The target is a histidine triad (HIT) family protein from Gammaproteobacteria: MDSLTLAPSFRVTGISMHEPENYTCPFCRLLNDKVESNAEVIFESEHSVGFLGLHGNEGSGPTVLVASKEHYENLYDLPSEVLADTFLLAKKIAIALNQEFEVDGTTILQHNEPAGNQDVWHFHLHVKGRLKGDSLYKKTAFKLTSNEKDDIRQRLRRYQ

The starting design is a 64-residue minibinder: MFELTDDLYFRIDFLADEDVGGDYYRFEAYKKDDQIYVYFYDKDGDLLYKIILLDKNDYKVERV

The two are predicted to dock like this:
Amino acid sequence: MDSLTLAPSFRVTGISMHEPENYTCPFCRLLNDKVESNAEVIFESEHSVGFLGLHGNEGSGPTVLVASKEHYENLYDLPSEVLADTFLLAKKIAIALNQEFEVDGTTILQHNEPAGNQDVWHFHLHVKGRLKGDSLYKKTAFKLTSNEKDDIRQRLRRYQ
Amino acid sequence: MFELTDDLYFRIDFLADEDVGGDYYRFEAYKKDDQIYVYFYDKDGDLLYKIILLDKNDYKVERV
């Protein structure tokens, strides 16, 4: 078999590579159930919204999540128009992090399927402020207070 | 080795906010027997509750 194409029978039965049936999507809940615009949303474009991420790893900069307004499981079925819009918003956010928070760099992450570290089945980007010596992933997370979140959102909103 | 990825981190915090009001200072996560156990602590380091991720949708909360 010189082909790189794998036969369907190679798949492991019973392991979901995709959105589960009856999935309760966190982003759909946040976008549909909570419309307190300034409390959660920092950035908005035609097809995307930007939220402040909940916690960073200890010693890292802020993280902003950029999610499509409409529900798409991940990158594979994402319309090109939404893809472009979402990355343009992420670019604006990365620049804002660089200019406002004195981060040493920015990382953009997007995950597809469990092996790609997808655990939330709604297309989104993580735009992360990075500091020298930080770690991308840790076992401990700290919750931002409401005052900390409000301060970060106010500072970032100036770049909308 | 188990990693607390950014997607998993978001899912955990969303569930904590939805089910227990998000009243915690920090959490730690680890994997055991293909399940993810998440322990939530206050500022004094006292355990408040835990969440066990059963699969991609289901979870349960256990209070201490």

The binder's first helix lies along the target, with D6 and D7 among target histidines H111, H124 and H126, and F10 and F14 on a greasy patch around target P26. Its first strand pairs with the target backbone from K139 to K143. Nothing here was assayed: structures and effects on binding alike come from a model. Each variant is built on and compared with the template, the best design so far, and mutations always refer to the binder.

Do D17→H and R26→P strengthen binding to the target? No, predicted binding gets much weaker, and no reliable pose emerges. D17 had a salt bridge to target K143, and R26 lay against target F142. Proline lacks a backbone NH and may distort the pairing strand, though either mutation could be responsible.

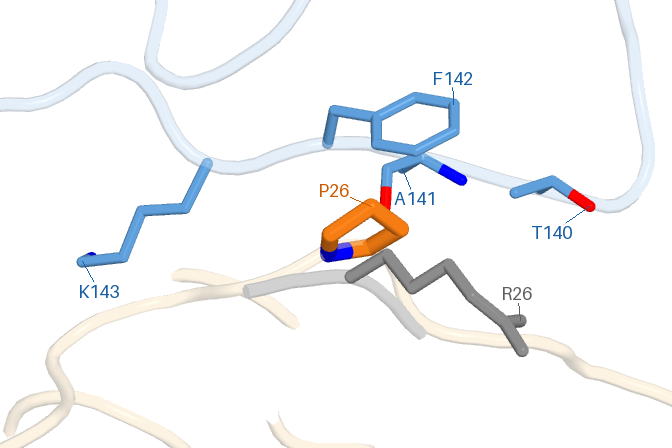
R26→P, overlaid on the template's pose near target T140 to K143, with the old side chain gray, the new one orange and target residues blue. Only one of the repeated predictions is pictured each time, with dashes for its possible hydrogen bonds; only those that persist from model to model count as bonds in the text.

Do Y9→F and E28→K leave binding intact? No, they are predicted to impair it. Without its hydroxyl, position 9 still touches target L54 and A141 but loses its hydrogen bonds to target H55, a plausible cost. K28 rests on target T140 just as the glutamate did.

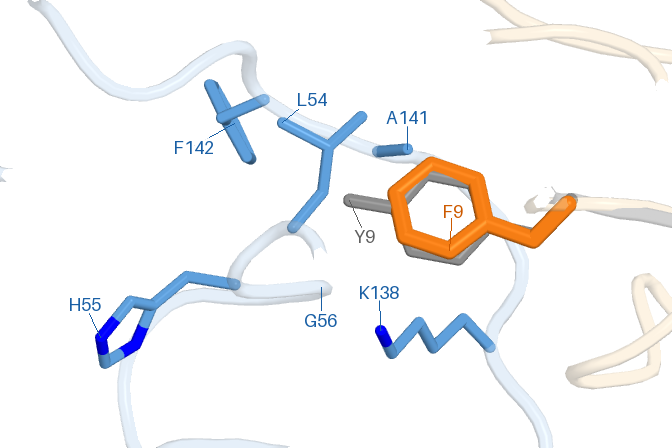
Y9→F near target L54, H55, K138 and A141.

Is the interaction likely to be reinforced by E18→Y and R26→I? No, the model leaves it about as is. Position 18 trades a salt bridge with target R29 for contact with L30, while I26 reaches target T140 as well as F142. The gains and losses may cancel.

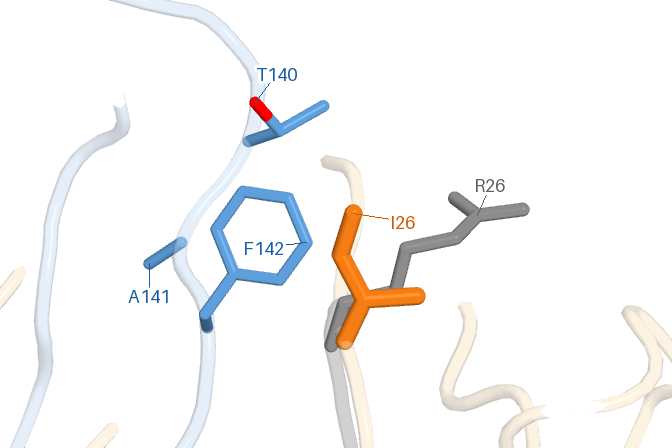
R26→I beside target T140, A141 and F142.

Could you tell me whether F2→Y and D7→E improve affinity? No, predicted affinity drops sharply, leaving no trustworthy pose. F2 had no lasting target contact, whereas D7 hydrogen-bonded to target H124, H126 and the backbone of D119 and V120. Glutamate keeps the charge but is probably too long for that network.

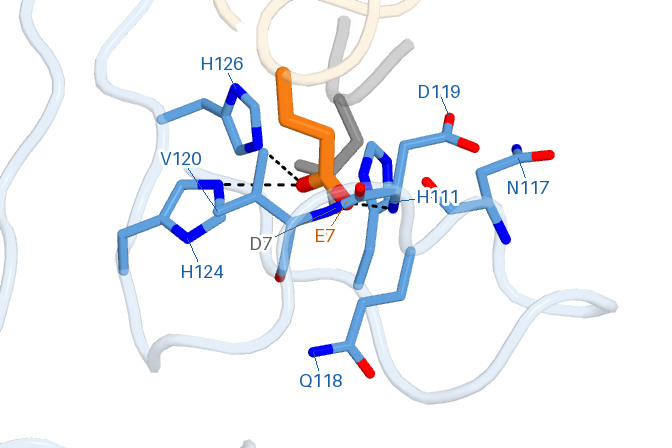
D7→E among target H111, D119, V120, H124 and H126.

Do D13→Q and D17→F strengthen binding? No, computed binding is far weaker, and the binder cannot be placed with confidence. Both aspartates formed salt bridges with target K143, and D13 also touched target L54. Removing both charges may cost too much, but their shares cannot be separated.

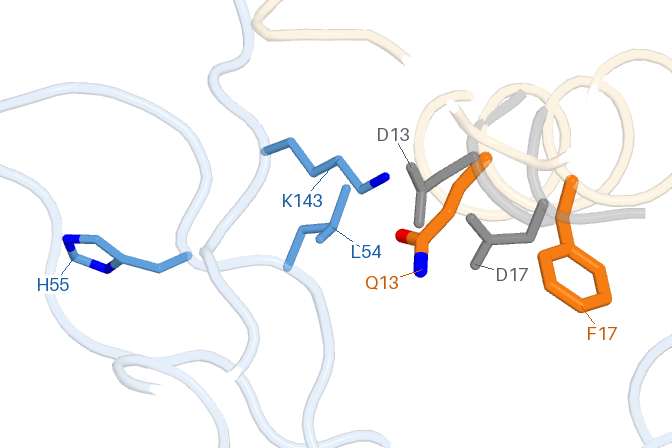
D13→Q and D17→F near target L54, H55 and K143.

Do E18→F and R26→Y leave binding intact? Yes, and they improve it in the model, so this becomes the template. F18 gives up the salt bridge to target R29 and settles on L30, while Y26 covers target T140 and F142. New salt bridges join binder R11, D19 and D23 to target D119, R29 and K143 respectively, though binder K56 loses its own to D119. The earlier tyrosine and isoleucine touched the same residues, so contacts alone do not fully explain the gain.

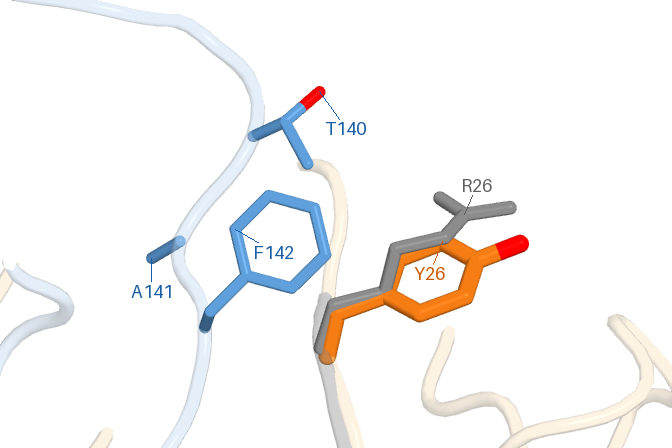
R26→Y beside target T140, A141 and F142.

Are F10→T and F14→Y likely to reinforce the interaction? Yes, it is likely reinforced, and both are carried forward. The smaller T10 keeps only target F27 and V120, while Y14 holds on to target P26 and moves from R29 and L30 to F27 and L54. Shrinking one side chain may let its neighbor a helical turn away fill the patch. Binder D13 also gains a hydrogen bond to target H55, and D17 loses its salt bridge.

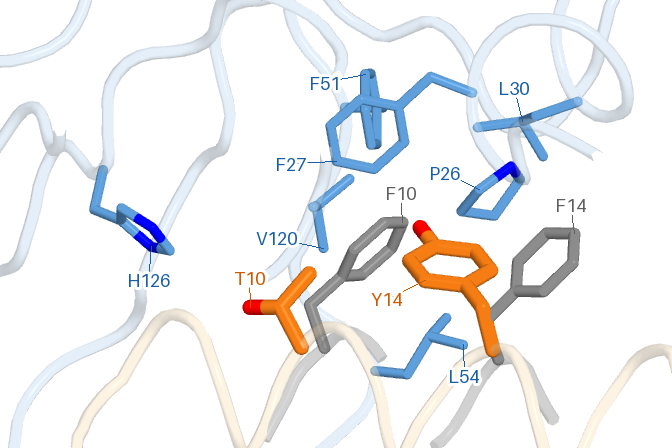
F10→T and F14→Y by target P26, F27, L54 and V120.

Would you say that T10→D and A29→L improve affinity? No, modelled affinity drops. D10 exchanges contact with target F27 and V120 for hydrogen bonds to H124 and H126, and binder D7 loses its bond to H126, suggesting that the two acids compete. L29 makes a backbone hydrogen bond with target K139, which the alanine only grazed.

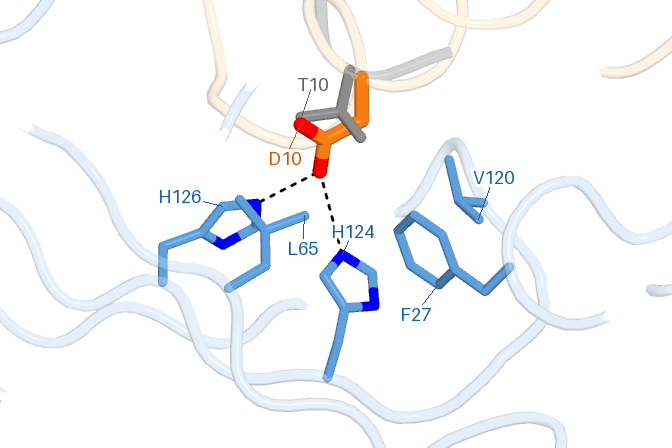
T10→D near target F27, V120, H124 and H126.

Do L4→F and D7→H strengthen binding? No, predicted binding gets much weaker, with no dependable pose. L4 only brushed target Y137, so D7 had more to lose. A bulky imidazole probably cannot reproduce its bonds to the target's histidines and backbone.

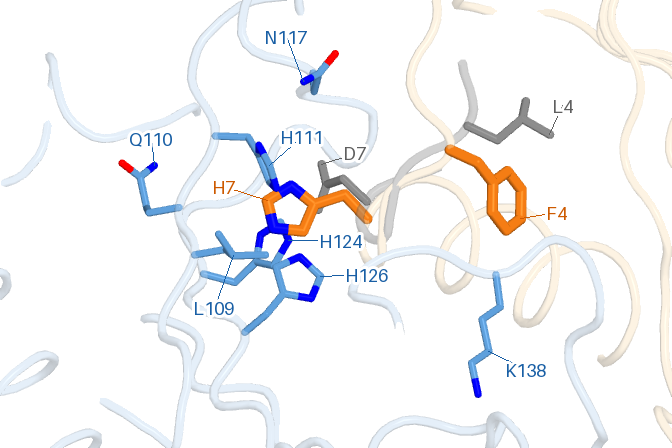
D7→H and L4→F, overlaid on the template's pose near target H111, H124, H126 and K138.

Do D6→S and D7→N leave binding intact? No, the prediction is severely impaired binding and an uncertain pose. D6 hydrogen-bonded to target H111, alongside the D7 network. Asparagine nearly matches aspartate in shape, hinting that charge matters here, although the serine could also account for the loss.

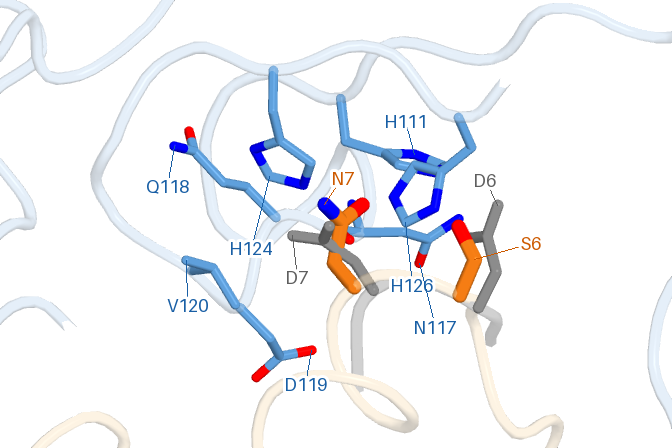
D7→N and D6→S, overlaid on the template's pose near target H111, D119, H124 and H126.

Is the interaction likely to be reinforced by R11→V and K56→R? No, it is likely badly undermined, and the model finds no convincing pose. R11 had a salt bridge to target D119, and K56 touched target P20. Valine cannot pair with an acid and favors helices less, making it the likelier culprit.

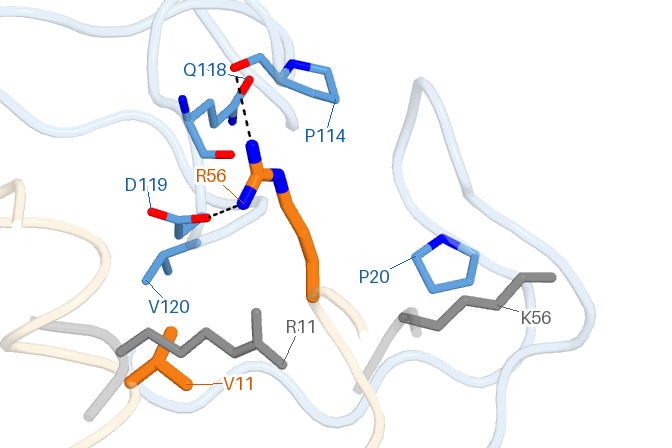
K56→R and R11→V near target P20, P114 and D119.

Can you tell me whether D6→R and Y26→D improve affinity? No, predicted affinity falls steeply, and no firm pose remains. Arginine puts a long positive chain where D6 fitted against target H111, H126 and Y137. Aspartate removes the ring that covered target T140 and F142. Either could be costly.

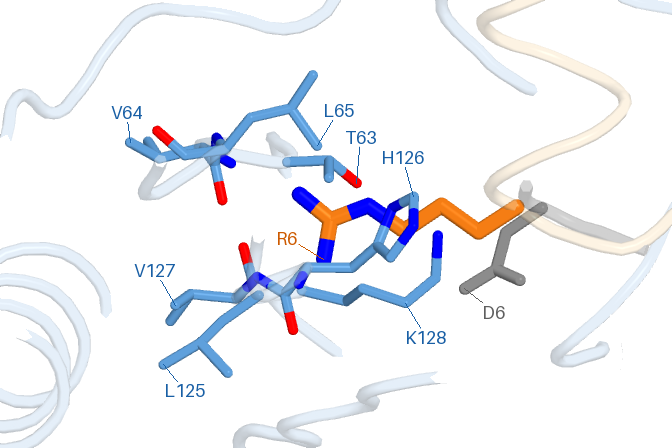
D6→R, overlaid on the template's pose near target L65, H126 and K128.

Do D6→R and D13→Y strengthen binding? No, computed binding is again far weaker, without a credible pose. Both replaced aspartates hydrogen-bonded to target histidines, D6 to H111 and D13 to H55. The repeated loss casts suspicion on R6, though a large ring at 13 may also fit poorly.

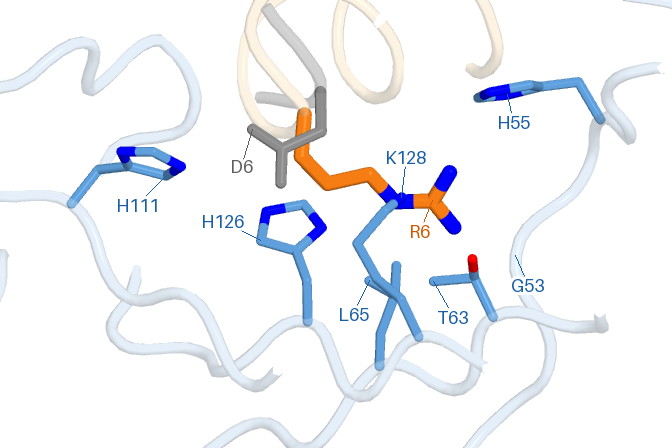
D6→R, overlaid on the template's pose near target H55, H111, H126 and K128.

Do D13→E and Y14→F leave binding intact? No, they are predicted to impair it greatly. E13 hydrogen-bonds to the backbone of target L54 instead of to H55, and F14 keeps target P26 and F27 but loses L54. Binder T10 also slips off target F27. These modest shifts suggest a close fit but hardly explain so large a drop.

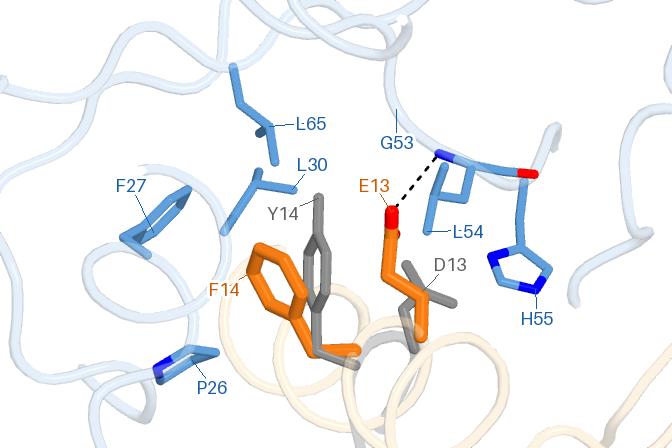
Y14→F and D13→E near target P26, F27, L54 and H55.

Are Y25→F and A29→L likely to reinforce the interaction? No, it is likely undermined. F25 retains the contact with target F142 and the backbone bond to K143, and L29 bonds to the backbone of target K139. Binder Y9 loses its hold on K139, but the contacts offer no clear cause.

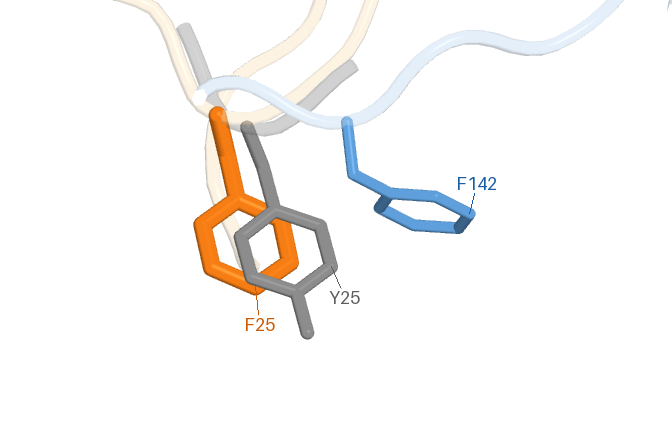
Y25→F beside target F142.

Would you tell me whether L4→N and D13→K improve affinity? No, modelled affinity drops heavily, and the pose is unresolved. L4 made little contact, whereas D13 sat against target L54 and bonded to H55. A longer side chain of opposite charge probably suits that spot poorly.

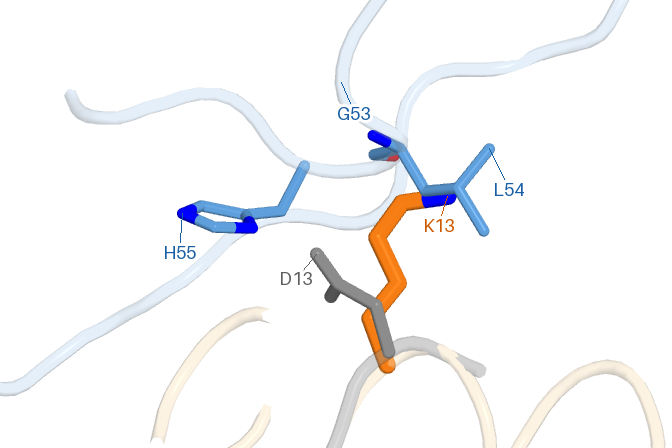
D13→K, overlaid on the template's pose near target G53, L54 and H55.

Do L4→F and K56→H strengthen binding? Yes, they strengthen predicted binding, and both enter the template. F4 moves from a glancing touch on target Y137 to rest against K138 and K139, whose long side chains offer nonpolar surface. H56 leaves target P20 for the rings of P114 and W121. Neither can be credited alone, but the result suggests that D7→H caused the earlier loss with F4.

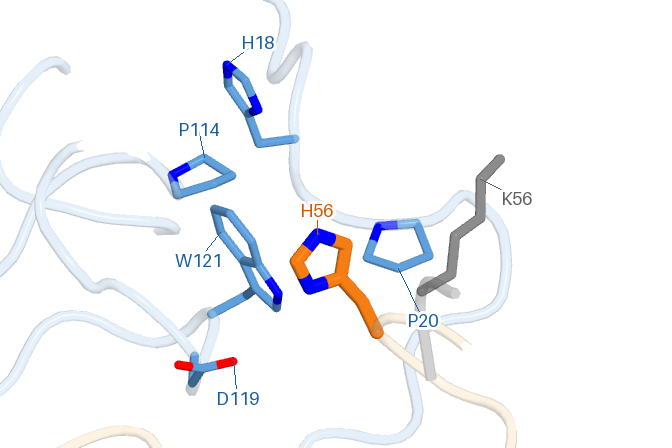
K56→H near target P20, P114 and W121.

Do Y9→K and A29→L leave binding intact? Yes, it is essentially untouched in the model, and the template stays. K9 keeps contact with target A141, adds H55, and replaces the hydrogen bond to the target's K139 backbone with bonds to its N57 and K138 backbone. Lysine seems able to stand in as a long hydrogen-bond donor. L29 keeps a backbone bond to target K139.

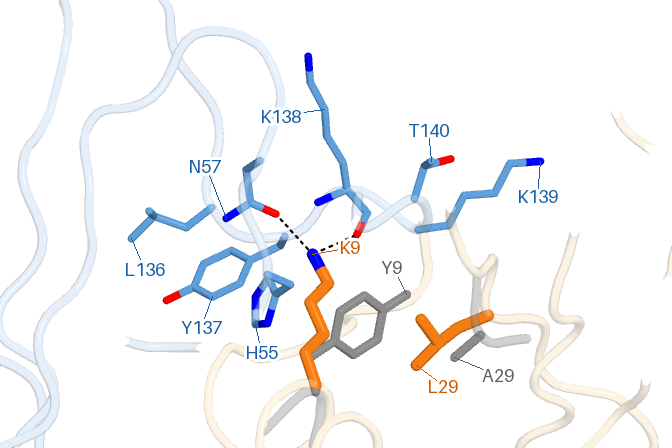
Y9→K and A29→L near target H55, N57, K138 and K139.

Is the interaction likely to be reinforced by Y9→K and D13→S? No, it is likely much weakened, with no reliable pose. Y9 held target K139 and A141, and D13 held target L54 and H55. Since K9 was tolerated alongside L29, suspicion falls on the short, uncharged serine.

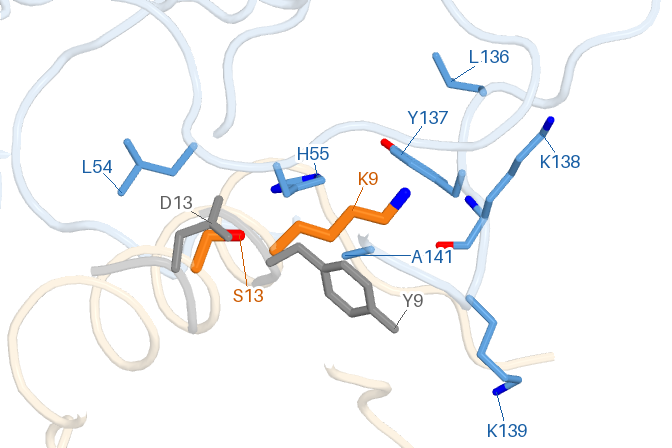
Y9→K and D13→S, overlaid on the template's pose near target L54, H55, K139 and A141.

The best design carries L4→F, F10→T, F14→Y, E18→F, R26→Y and K56→H, and is predicted to bind far better than the start, with a confidently modelled interface: MFEFTDDLYTRIDYLADFDVGGDYYYFEAYKKDDQIYVYFYDKDGDLLYKIILLDHNDYKVERV

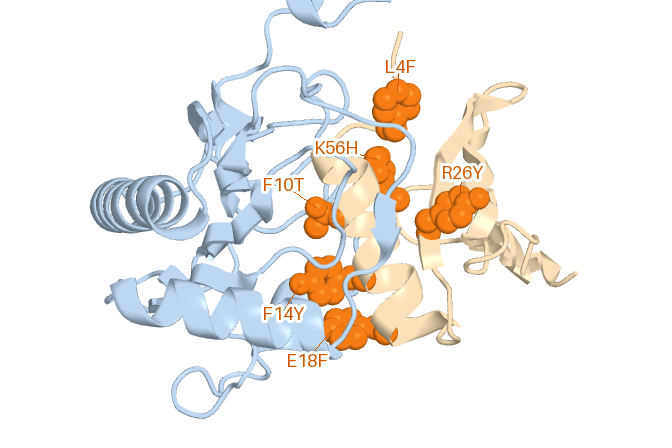
The final complex, with the target pale blue, the binder pale orange and side chains that differ from the start as orange spheres.

The predictions favor aspartates at binder positions 6 and 7, facing target H111, H124 and H126, and at 13, facing target H55. Every variant replacing one of them fares far worse, even with a similar side chain, although each also carries a second mutation. They also favor R11 opposite target D119 and a long hydrogen-bond donor at 9.

Around this polar core, the model prefers a small T10 with Y14 and F18 over target P26, F27, L30 and L54, and a paired strand with Y26 on target T140 and F142. At the edges it favors F4 on target K138 and K139, together with H56 on target P114 and W121. It points away from proline in the pairing strand, an extra acid at 10, and any change in the length or charge of the three aspartates.